Mutations of a nanobody designed against bacterial L-rhamnose mutarotase

The starting design was a 121-residue nanobody modelled against a largely acidic, partly helical face of bacterial L-rhamnose mutarotase. All structures and changes in binding were computed, and none was measured.

Target: MIQKAFKMKLFEGKEEEYKKRHNEIWPDLVKELKSHGTSKYLIFYDKDTNILFSYIEMENEELWDEIAETDACKKWWAFMKDIMETNPDNSPISVELSNVFNLK

Starting design: QVQLVESGGGLVQAGGSLRLSCAASGFTFSIIAMRWYRQAPGKEREWVAAIIWSNGSTYYADSVKGRFTISRDNAKNTVYLQMNSLKPEDTAVYYCNVYVKDSSGKRARYWGQGTQVTVSA

The predicted pose of the binder on its target:
């Protein structure tokens, strides 16, 4: 099981909209996440900085990367871009975080 | 040339069982995952089940969870789909898909030709 964490940036004042969109996450996107071996996906928000922190457990990095090529993911990115910082291809601007401690 | 050959489809009564097989051949790539999809007439193809090749972890669409089981034989590059408690709505052409990586890290997806499953009431 591969564990990764990222930080992303939400536009100020968009926390409730972010929660709402994810509570109504599209079934097609859920199917892509599951069919690509994503077993856990948590997103945390720091309202002081508007930073989103995601924690993801995935079976394989190549499968995770494949999700970005799917229509469901591209449409989801386009849908989300009006409330968060994104790259020109609509993917979230994200920075991978280093794992510095695991308690077994 | 990469080939995927599905087999095991057929006609079965509701409540019955079928076991599908898909054998992958003709490549030097390593398998990342194998998946089953299905397509009913007039509908879009939908994902059914996936198995992660490195560790054997399995994933299922909600509509088949508890009734279908995906499994593999690593030595034969073969994936199986055991379908139990079949319903008329499971009627579809079932497609095998393989996701692979070559030694240079290039990735590719290949599809089989499909096998028909028909579940009569």
């Amino acid at each position: 099981m591969i564990q990764k964490a990222f930080k992303m940036k939400l536009f100020e004042g968009k926390e409730e909209e972010y929660k709402k969109r994810h509570n109504e996450i599209w079934p097609d996107l859920v199917k892509e996440l599951k069919s690509h071996g994503t077993s856990k996906y948590l997103i945390f928000y720091d309202k002081d900085t508007n930073i989103l922190f995601s924690y993801i457990e995935m079976e394989n990095e190549e499968l995770w990367d494949e999700i970005a090529e799917t229509d469901a993911c591209k449409k989801w990115w386009a849908f989300m871009k009006d409330i968060m910082e994104t790259n020109p291809d609509n993917s979230p601007i994200s920075v991978e975080l280093s794992n510095v401690f695991n308690l077994k | 040339q990469v080939q995927l050959v599905e087999s095991g489809g057929g006609l079965v009564q509701a409540g019955g069982s079928l076991r599908l097989s898909c054998a992958a051949s003709g490549f030097t790539f390593s398998i990342i995952a194998m998946r089953w999809y299905r397509q009913a007439p007039g509908k879009e193809r939908e994902w059914v089940a996936a198995i992660i090749w490195s560790n054997g972890s399995t994933y299922y669409a909600d509509s088949v969870k508890g009734r279908f089981t995906i499994s593999r034989d690593n030595a034969k590059n073969t994936v199986y789909l055991q379908m139990n408690s079949l319903k008329p709505e499971d009627t579809a052409v079932y497609y095998c898909n393989v996701y692979v990586k070559d030694s240079s890290g290039k990735r590719a997806r290949y599809w089989g030709q499909g096998t028909q499953v028909t579940v009569s009431a």

Numbering runs sequentially along each chain, without an antibody scheme. The binder's CDR1 placed Ile32 and Ala33 against target Leu63, while Arg35 reached target Ser35 and Glu66. In CDR2, Asn55, Ser57 and Tyr59 hydrogen-bonded to target Glu59. CDR3 laid Tyr99 across target Glu62, Leu63 and Glu66, and paired Lys101, Arg107 and Arg109 with nearby carboxylates. Framework Trp47 rested on target Lys31, Lys34 and Ser35. This design served as the first lead, and all mutations were in the binder.

Mutant 1. R35G likely made the nanobody a much looser binder than the starting design. Arg35 had hydrogen-bonded to the backbone of target Ser35 and formed a salt bridge with target Glu66. Glycine can supply neither side-chain interaction, and no reliable pose emerged, suggesting that the arginine helped anchor the complex.

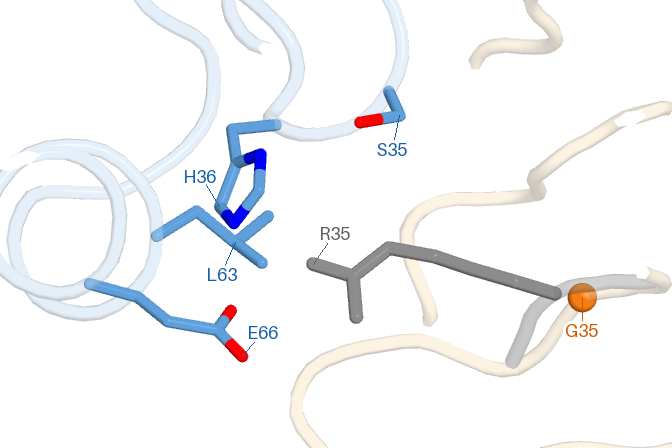
R35G overlaid on the starting pose near target Ser35 and Glu66, with the old side chain gray, the new one orange and target residues blue. Each close-up shows one of several predicted models, with close polar atoms joined by dashes; the text counts only contacts that most of the models share.

Mutant 2. With S57G, R107S and R109Y, predicted binding fell sharply. Ser57 had hydrogen-bonded to target Glu59, Arg107 had paired with target Asp65, and Arg109 with target Glu66 and Glu69. The mutant could not be placed with confidence. Removing a hydroxyl and two positive charges facing acidic residues may have contributed, but the effects were not separable.

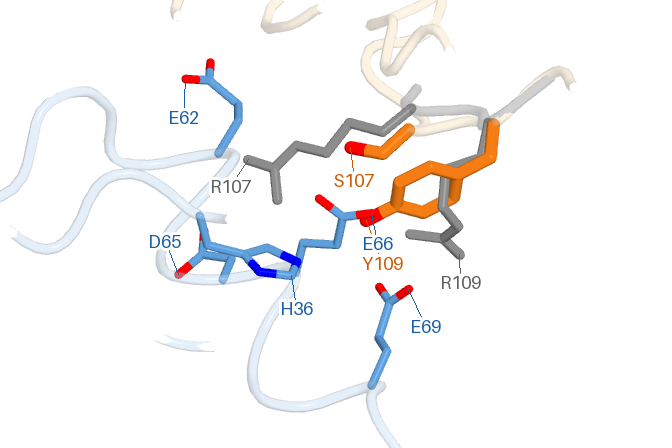
R109Y and R107S overlaid on the starting pose near target Glu62, Asp65, Glu66 and Glu69.

Mutant 3. The combination I32V, I52M and Y59F greatly impaired modelled binding. Ile32 had lain against target Glu62 and Leu63, and Ile52 against target Glu59. The substitutions shortened the first, made the second more flexible and removed the Tyr59 hydroxyl, a hydrogen-bond partner of target Glu59. Although each was conservative, together they left the pose uncertain.

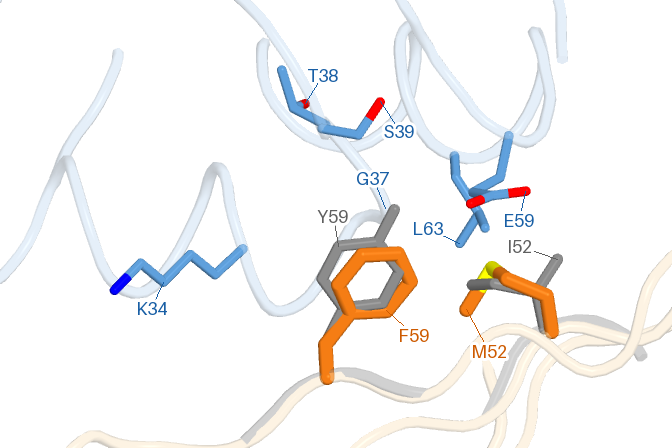
Y59F and I52M overlaid on the starting pose near target Lys34, Gly37, Glu59 and Leu63.

Mutant 4. The computed effect of S57H, Y99F and A108S was strongly favorable. His57 kept the hydrogen bond to target Glu59. Phe99 gave up the tyrosine's bond to the backbone of target Glu62 but still covered Glu62, Leu63 and Glu66, so the ring appeared sufficient. Position 108 had no persistent contact before or after. A like-charge approach between binder Lys65 and target Lys34 also disappeared. All three mutations were carried forward as the current lead.

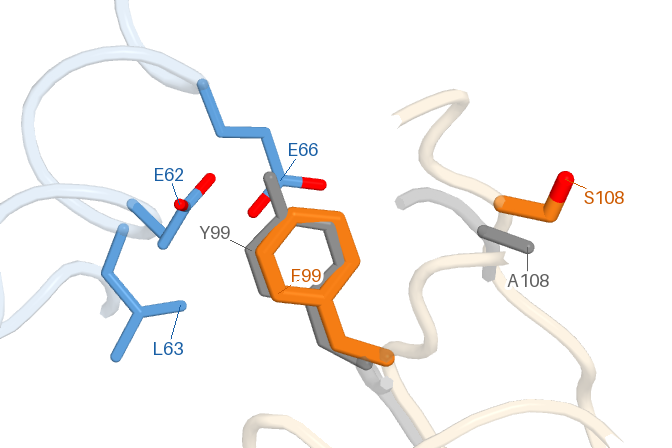
Y99F and A108S with target Glu62, Leu63 and Glu66.

Mutant 5. Y59N likely loosened binding greatly relative to the current lead. There, Tyr59 hydrogen-bonded to the backbone of target Ser35 and Gly37 and lay against both residues and target Glu59. The asparagine mutant had no dependable pose. Its amide can form hydrogen bonds, but probably lacked the reach and flat surface needed where this target helix runs into a loop.

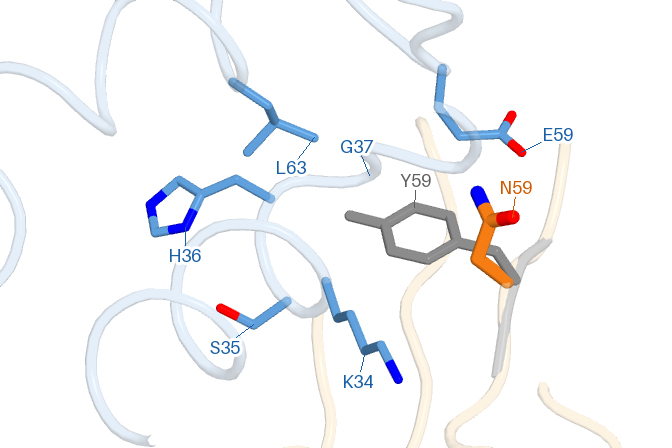
Y59N overlaid on the lead's pose near target Ser35, Gly37 and Glu59.

Mutant 6. Under H57N, Y59L and F99H, predicted binding dropped steeply. Asn57 still hydrogen-bonded to target Glu59, but Leu59 lost the tyrosine's backbone bonds and touched only target Gly37. His99 retained target Glu66 while losing Glu62 and Leu63. Binder Arg107 took over the salt bridge to target Glu66 from Arg109, and Ile52 reached target Leu63. These gains apparently did not offset the thinner packing at binder positions 59 and 99.

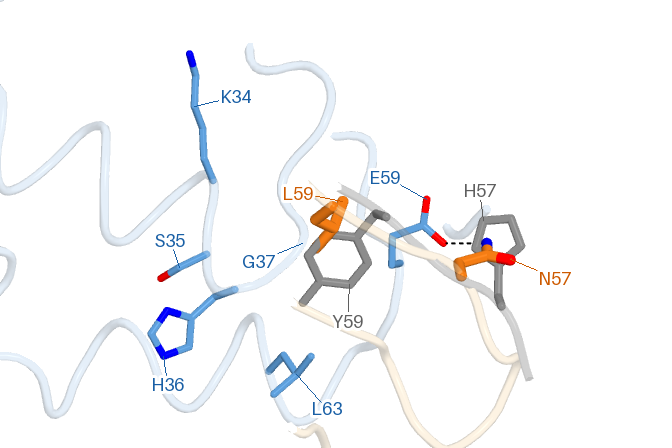
Y59L and H57N with target Ser35, Gly37, Glu59 and Leu63.

Mutant 7. The reversion H57S impaired modelled binding. Serine, like histidine, hydrogen-bonded to target Glu59, and binder Ile32 even gained contact with target Asn60, so the contacts did not explain the decline. As a single change, however, it indicated that His57 had contributed to the gain in mutant 4. Histidine was retained.

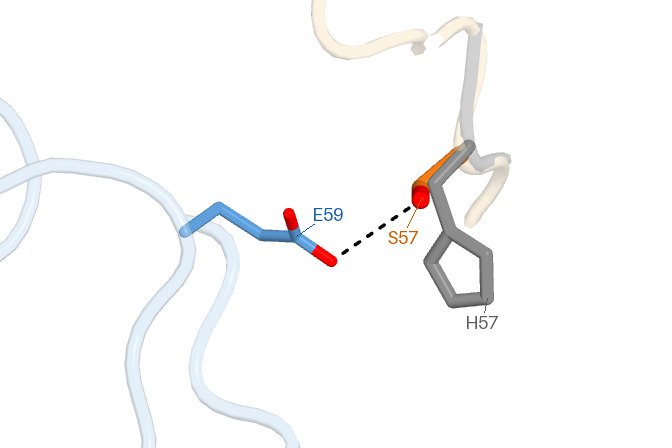
H57S beside target Glu59, with the previous binder overlaid on the mutant's pose.

Mutant 8. A33N, H57R and R109Y together were predicted to be strongly unfavorable. Ala33 had only grazed target Leu63, His57 had bonded to target Glu59, and Arg109 had paired with target Glu66 and Glu69. No credible pose was found. A larger, polar residue beside the leucine may have fitted poorly, although either other mutation could have been responsible.

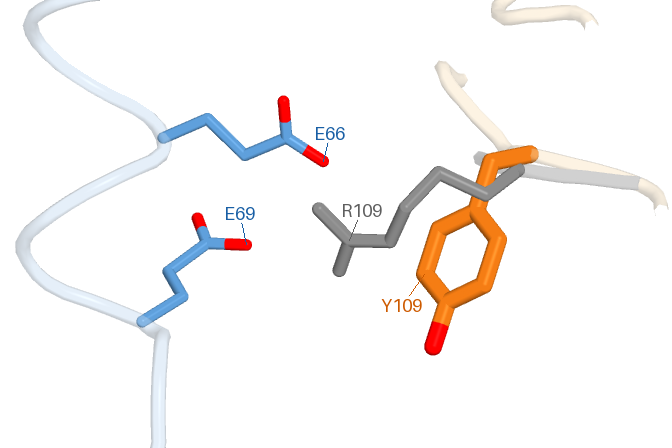
R109Y overlaid on the lead's pose near target Glu66 and Glu69.

Mutant 9. Y59Q, K101H and R109H likely produced a far weaker binder than the current lead. Glutamine removed the ring that had covered target Ser35, Gly37 and Glu59. The histidines, mostly uncharged at neutral pH, replaced residues that had formed salt bridges with target Glu62, Glu66 and Glu69. The pose was unresolved, and the loss could not be assigned to one site.

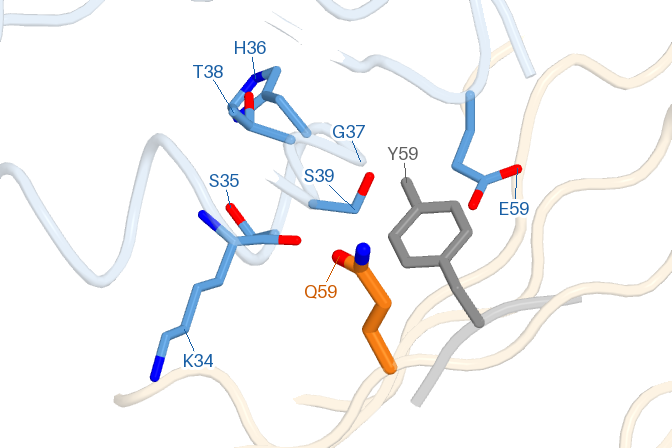
Y59Q with target Lys34, Ser35, Gly37 and Glu59.

Mutant 10. With R109N, predicted binding rose. Arg109 had lain against target Glu66 and formed salt bridges with it and Glu69, whereas Asn109 simply hydrogen-bonded to Glu66. Exposed salt bridges often yield little once the costs of shedding water and ordering a long side chain are paid, which may explain why a compact amide did better. This mutant became the current lead.

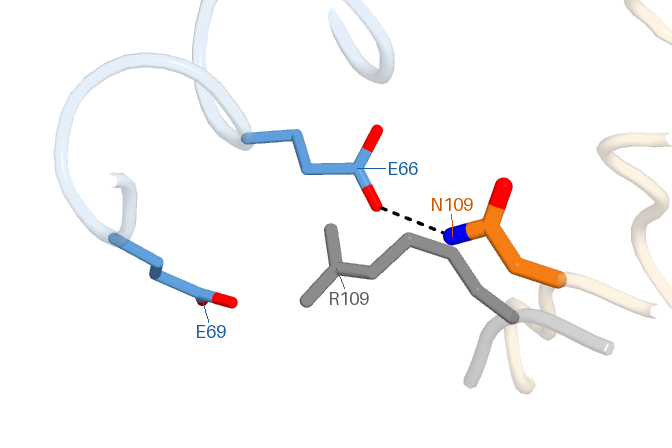
R109N with target Glu66 and Glu69.

Mutant 11. The set Y59P, F99Y and K101L severely impaired modelled binding, and no reliable pose remained. Proline removed the tyrosine's packing on target Lys34, Gly37 and Glu59 and its hydrogen bond to Glu59, and may have distorted the binder's strand. Leu101 could not reproduce the lysine's salt bridge to target Glu62. Tyr99 restored the original residue facing target Leu63, with an unknown individual effect.

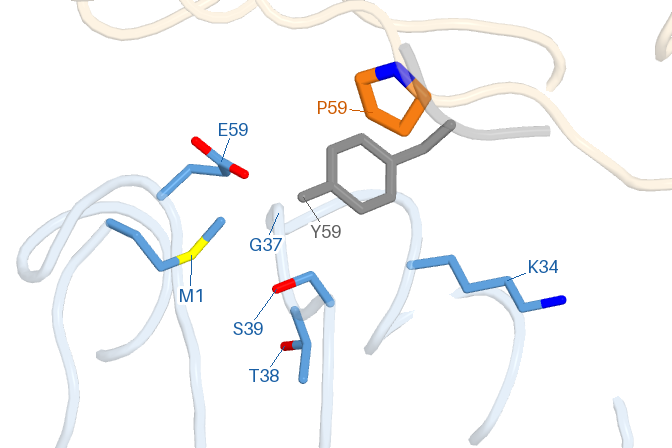
Y59P with target Lys34, Gly37, Ser39 and Glu59.

Mutant 12. The computed effect of Y59K, K101H and R107Y was markedly unfavorable. Lys101 and Arg107 had both formed salt bridges with target Glu62, and both charges were removed. Lys59 exchanged a ring for a flexible cation near target Glu59, but also near target Lys34, which might have repelled it. The model gave no trustworthy placement in which to examine these possibilities.

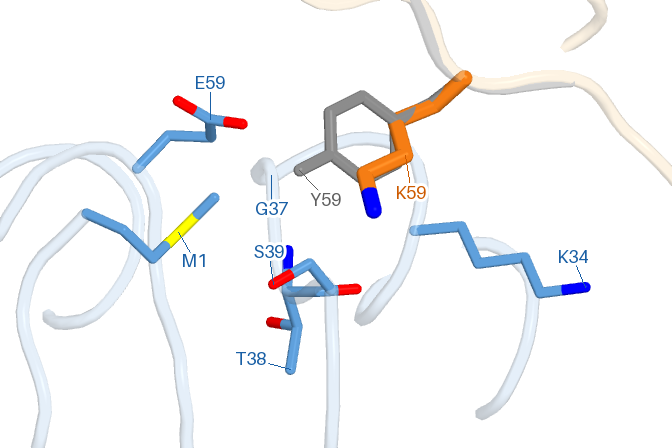
Y59K overlaid on the lead's pose near target Lys34, Gly37 and Glu59.

Mutant 13. R35W, Y59W and R107Y likely left the nanobody much looser than the current lead. Trp35 kept the bond to the backbone of target Ser35 and touched Leu63, but lost the salt bridge to Glu66. Trp59 packed broadly and bonded to the backbone of target Lys34 and Ser35 instead of to Glu59. Tyr107 replaced its predecessor's salt bridge to target Glu62 with a hydrogen bond. Binder Lys101 and Glu46 also lost their salt bridges, to target Glu62 and Lys31 respectively. The added aromatic surface apparently did not compensate for the lost charge pairs.

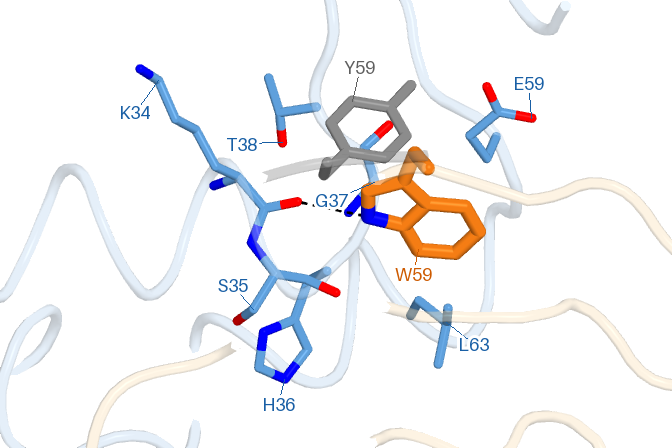
Y59W with target Lys34, Ser35, Gly37, Glu59 and Leu63.

Mutant 14. With A50M, N55S and F99D, predicted binding declined greatly, and the pose became uncertain. Ala50 had just brushed target Ser35, and Asn55 had hydrogen-bonded to target Glu59. Asp99 put a negative charge where phenylalanine had covered target Glu62, Leu63 and Glu66. Repulsion was a plausible cause, though crowding by Met50 or the shorter reach of Ser55 could have contributed.

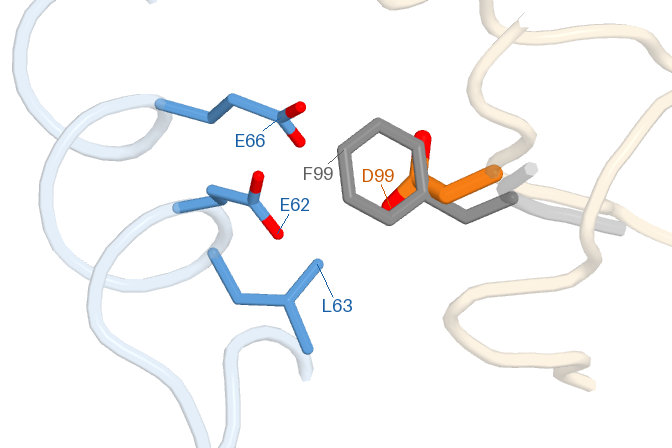
F99D with target Glu62, Leu63 and Glu66.

Mutant 15. A33M, A50N and H57I heavily impaired modelled binding. The alanines, facing target Leu63 and Ser35 respectively, both gave way to larger residues, while isoleucine could not replace the histidine's hydrogen bond to target Glu59. No convincing pose resulted. Limited room at the alanine sites was one possible explanation, but neither was tested alone.

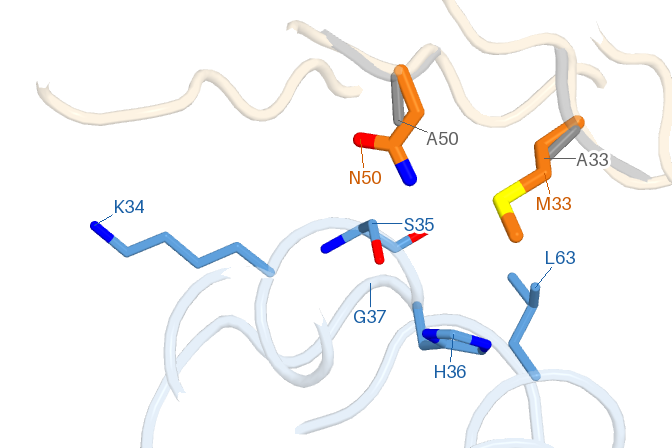
A33M and A50N overlaid on the lead's pose near target Ser35 and Leu63.

Mutant 16. A50G, V100I and R107Y were together predicted to be favorable. Tyr107 lay against target Glu62, with a hydrogen bond in place of the arginine's salt bridge. Neither Gly50 nor Ile100 made lasting target contact. Binder Tyr37 and Tyr59 gained contacts with target Ser35, and Ile52 with target Asn60. Binder Ile32 left target Leu63, while Glu46 and Trp47 left target Lys31. The smaller Gly50 may have let the binder settle around the serine, but no mutation could be credited alone. All three entered the current lead.

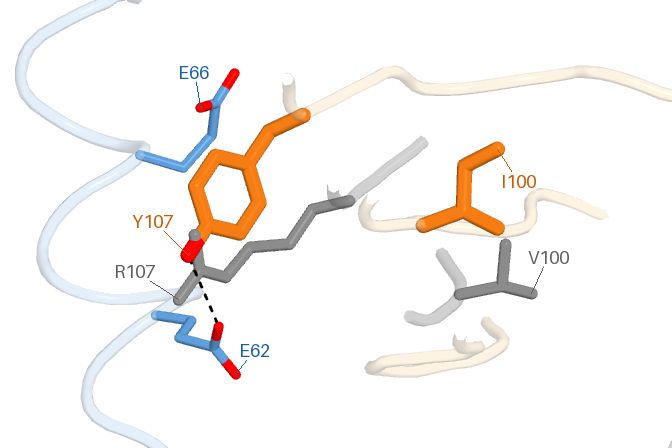
R107Y and V100I with target Glu62 and Glu66.

Mutant 17. K101Y likely made binding far looser than in the current lead. Lys101 had only marginal contact with target Glu62, and Tyr101 had no stable target contact. Binder Ile32 also lost its packing on that glutamate, and Tyr107 its hydrogen bond to it. The lysine may therefore have acted indirectly, by supporting its neighbors or keeping a positive charge near the acidic helix.

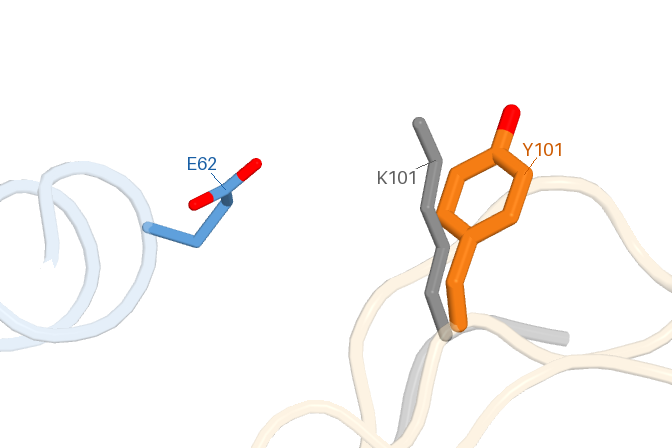
K101Y with target Glu62.

Mutant 18. With I32S, R35H and I52H, predicted binding fell substantially. Ile32 had rested on target Glu62, Arg35 had bonded to the backbone of target Ser35, and Ile52 had covered target Glu59 and Asn60. The mutant could not be positioned reliably, perhaps because polar residues replaced both isoleucines while histidine lacked the arginine's reach.

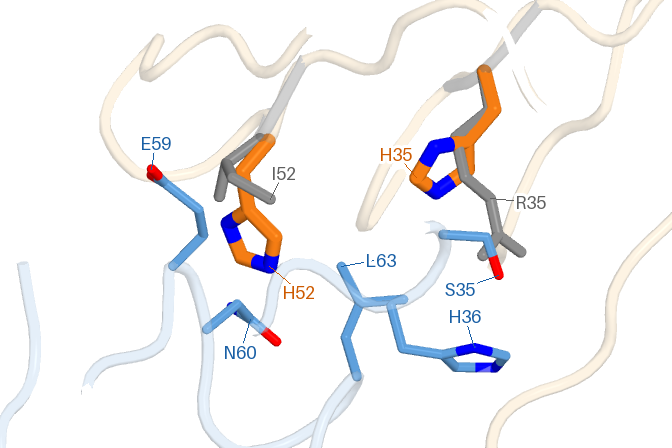
I52H and R35H overlaid on the lead's pose near target Ser35, Glu59 and Asn60.

The best design was mutant 16, which carried A50G, S57H, Y99F, V100I, R107Y, A108S and R109N. It had a confidently modelled interface and was predicted to bind far better than the starting design.

Final design: QVQLVESGGGLVQAGGSLRLSCAASGFTFSIIAMRWYRQAPGKEREWVAGIIWSNGHTYYADSVKGRFTISRDNAKNTVYLQMNSLKPEDTAVYYCNVFIKDSSGKYSNYWGQGTQVTVSA

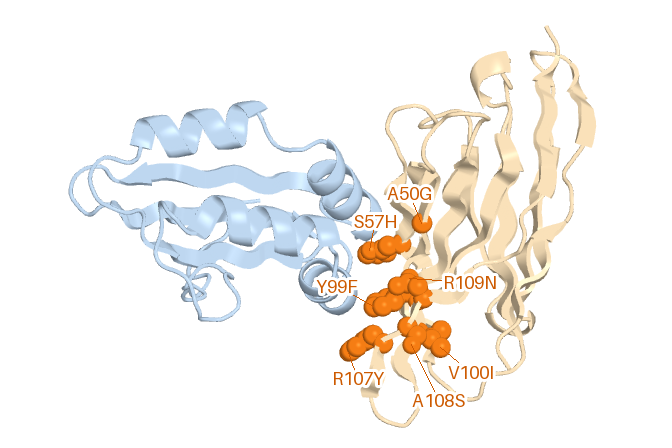
The final complex, with the target pale blue, the binder pale orange and side chains differing from the start as orange spheres.

The predictions favored a binder spanning target Ser35, Gly37, Glu59 and the helix bearing Glu62, Leu63 and Glu66. Binder position 35 called for arginine, which reached the target Ser35 backbone, and position 59 for tyrosine, which combined packing with hydrogen bonding. Every mutant altered at either position fared far worse, although only R35G and Y59N were isolated. The best design also had Phe99 over target Leu63 and its flanking glutamates, Tyr107 bonded to target Glu62, and Ile32, Ile52, Tyr37 and Trp47 providing further packing.

Single mutations favored histidine over serine at binder position 57, lysine over tyrosine at 101 and asparagine over arginine at 109, even though none of these was among the final model's main contacts. An acidic target face therefore did not require a cation opposite every carboxylate. On the weaker evidence of combined mutations, the predictions argued against enlarging binder positions 33 and 50, replacing the interface isoleucines with polar residues, or placing an acid at position 99.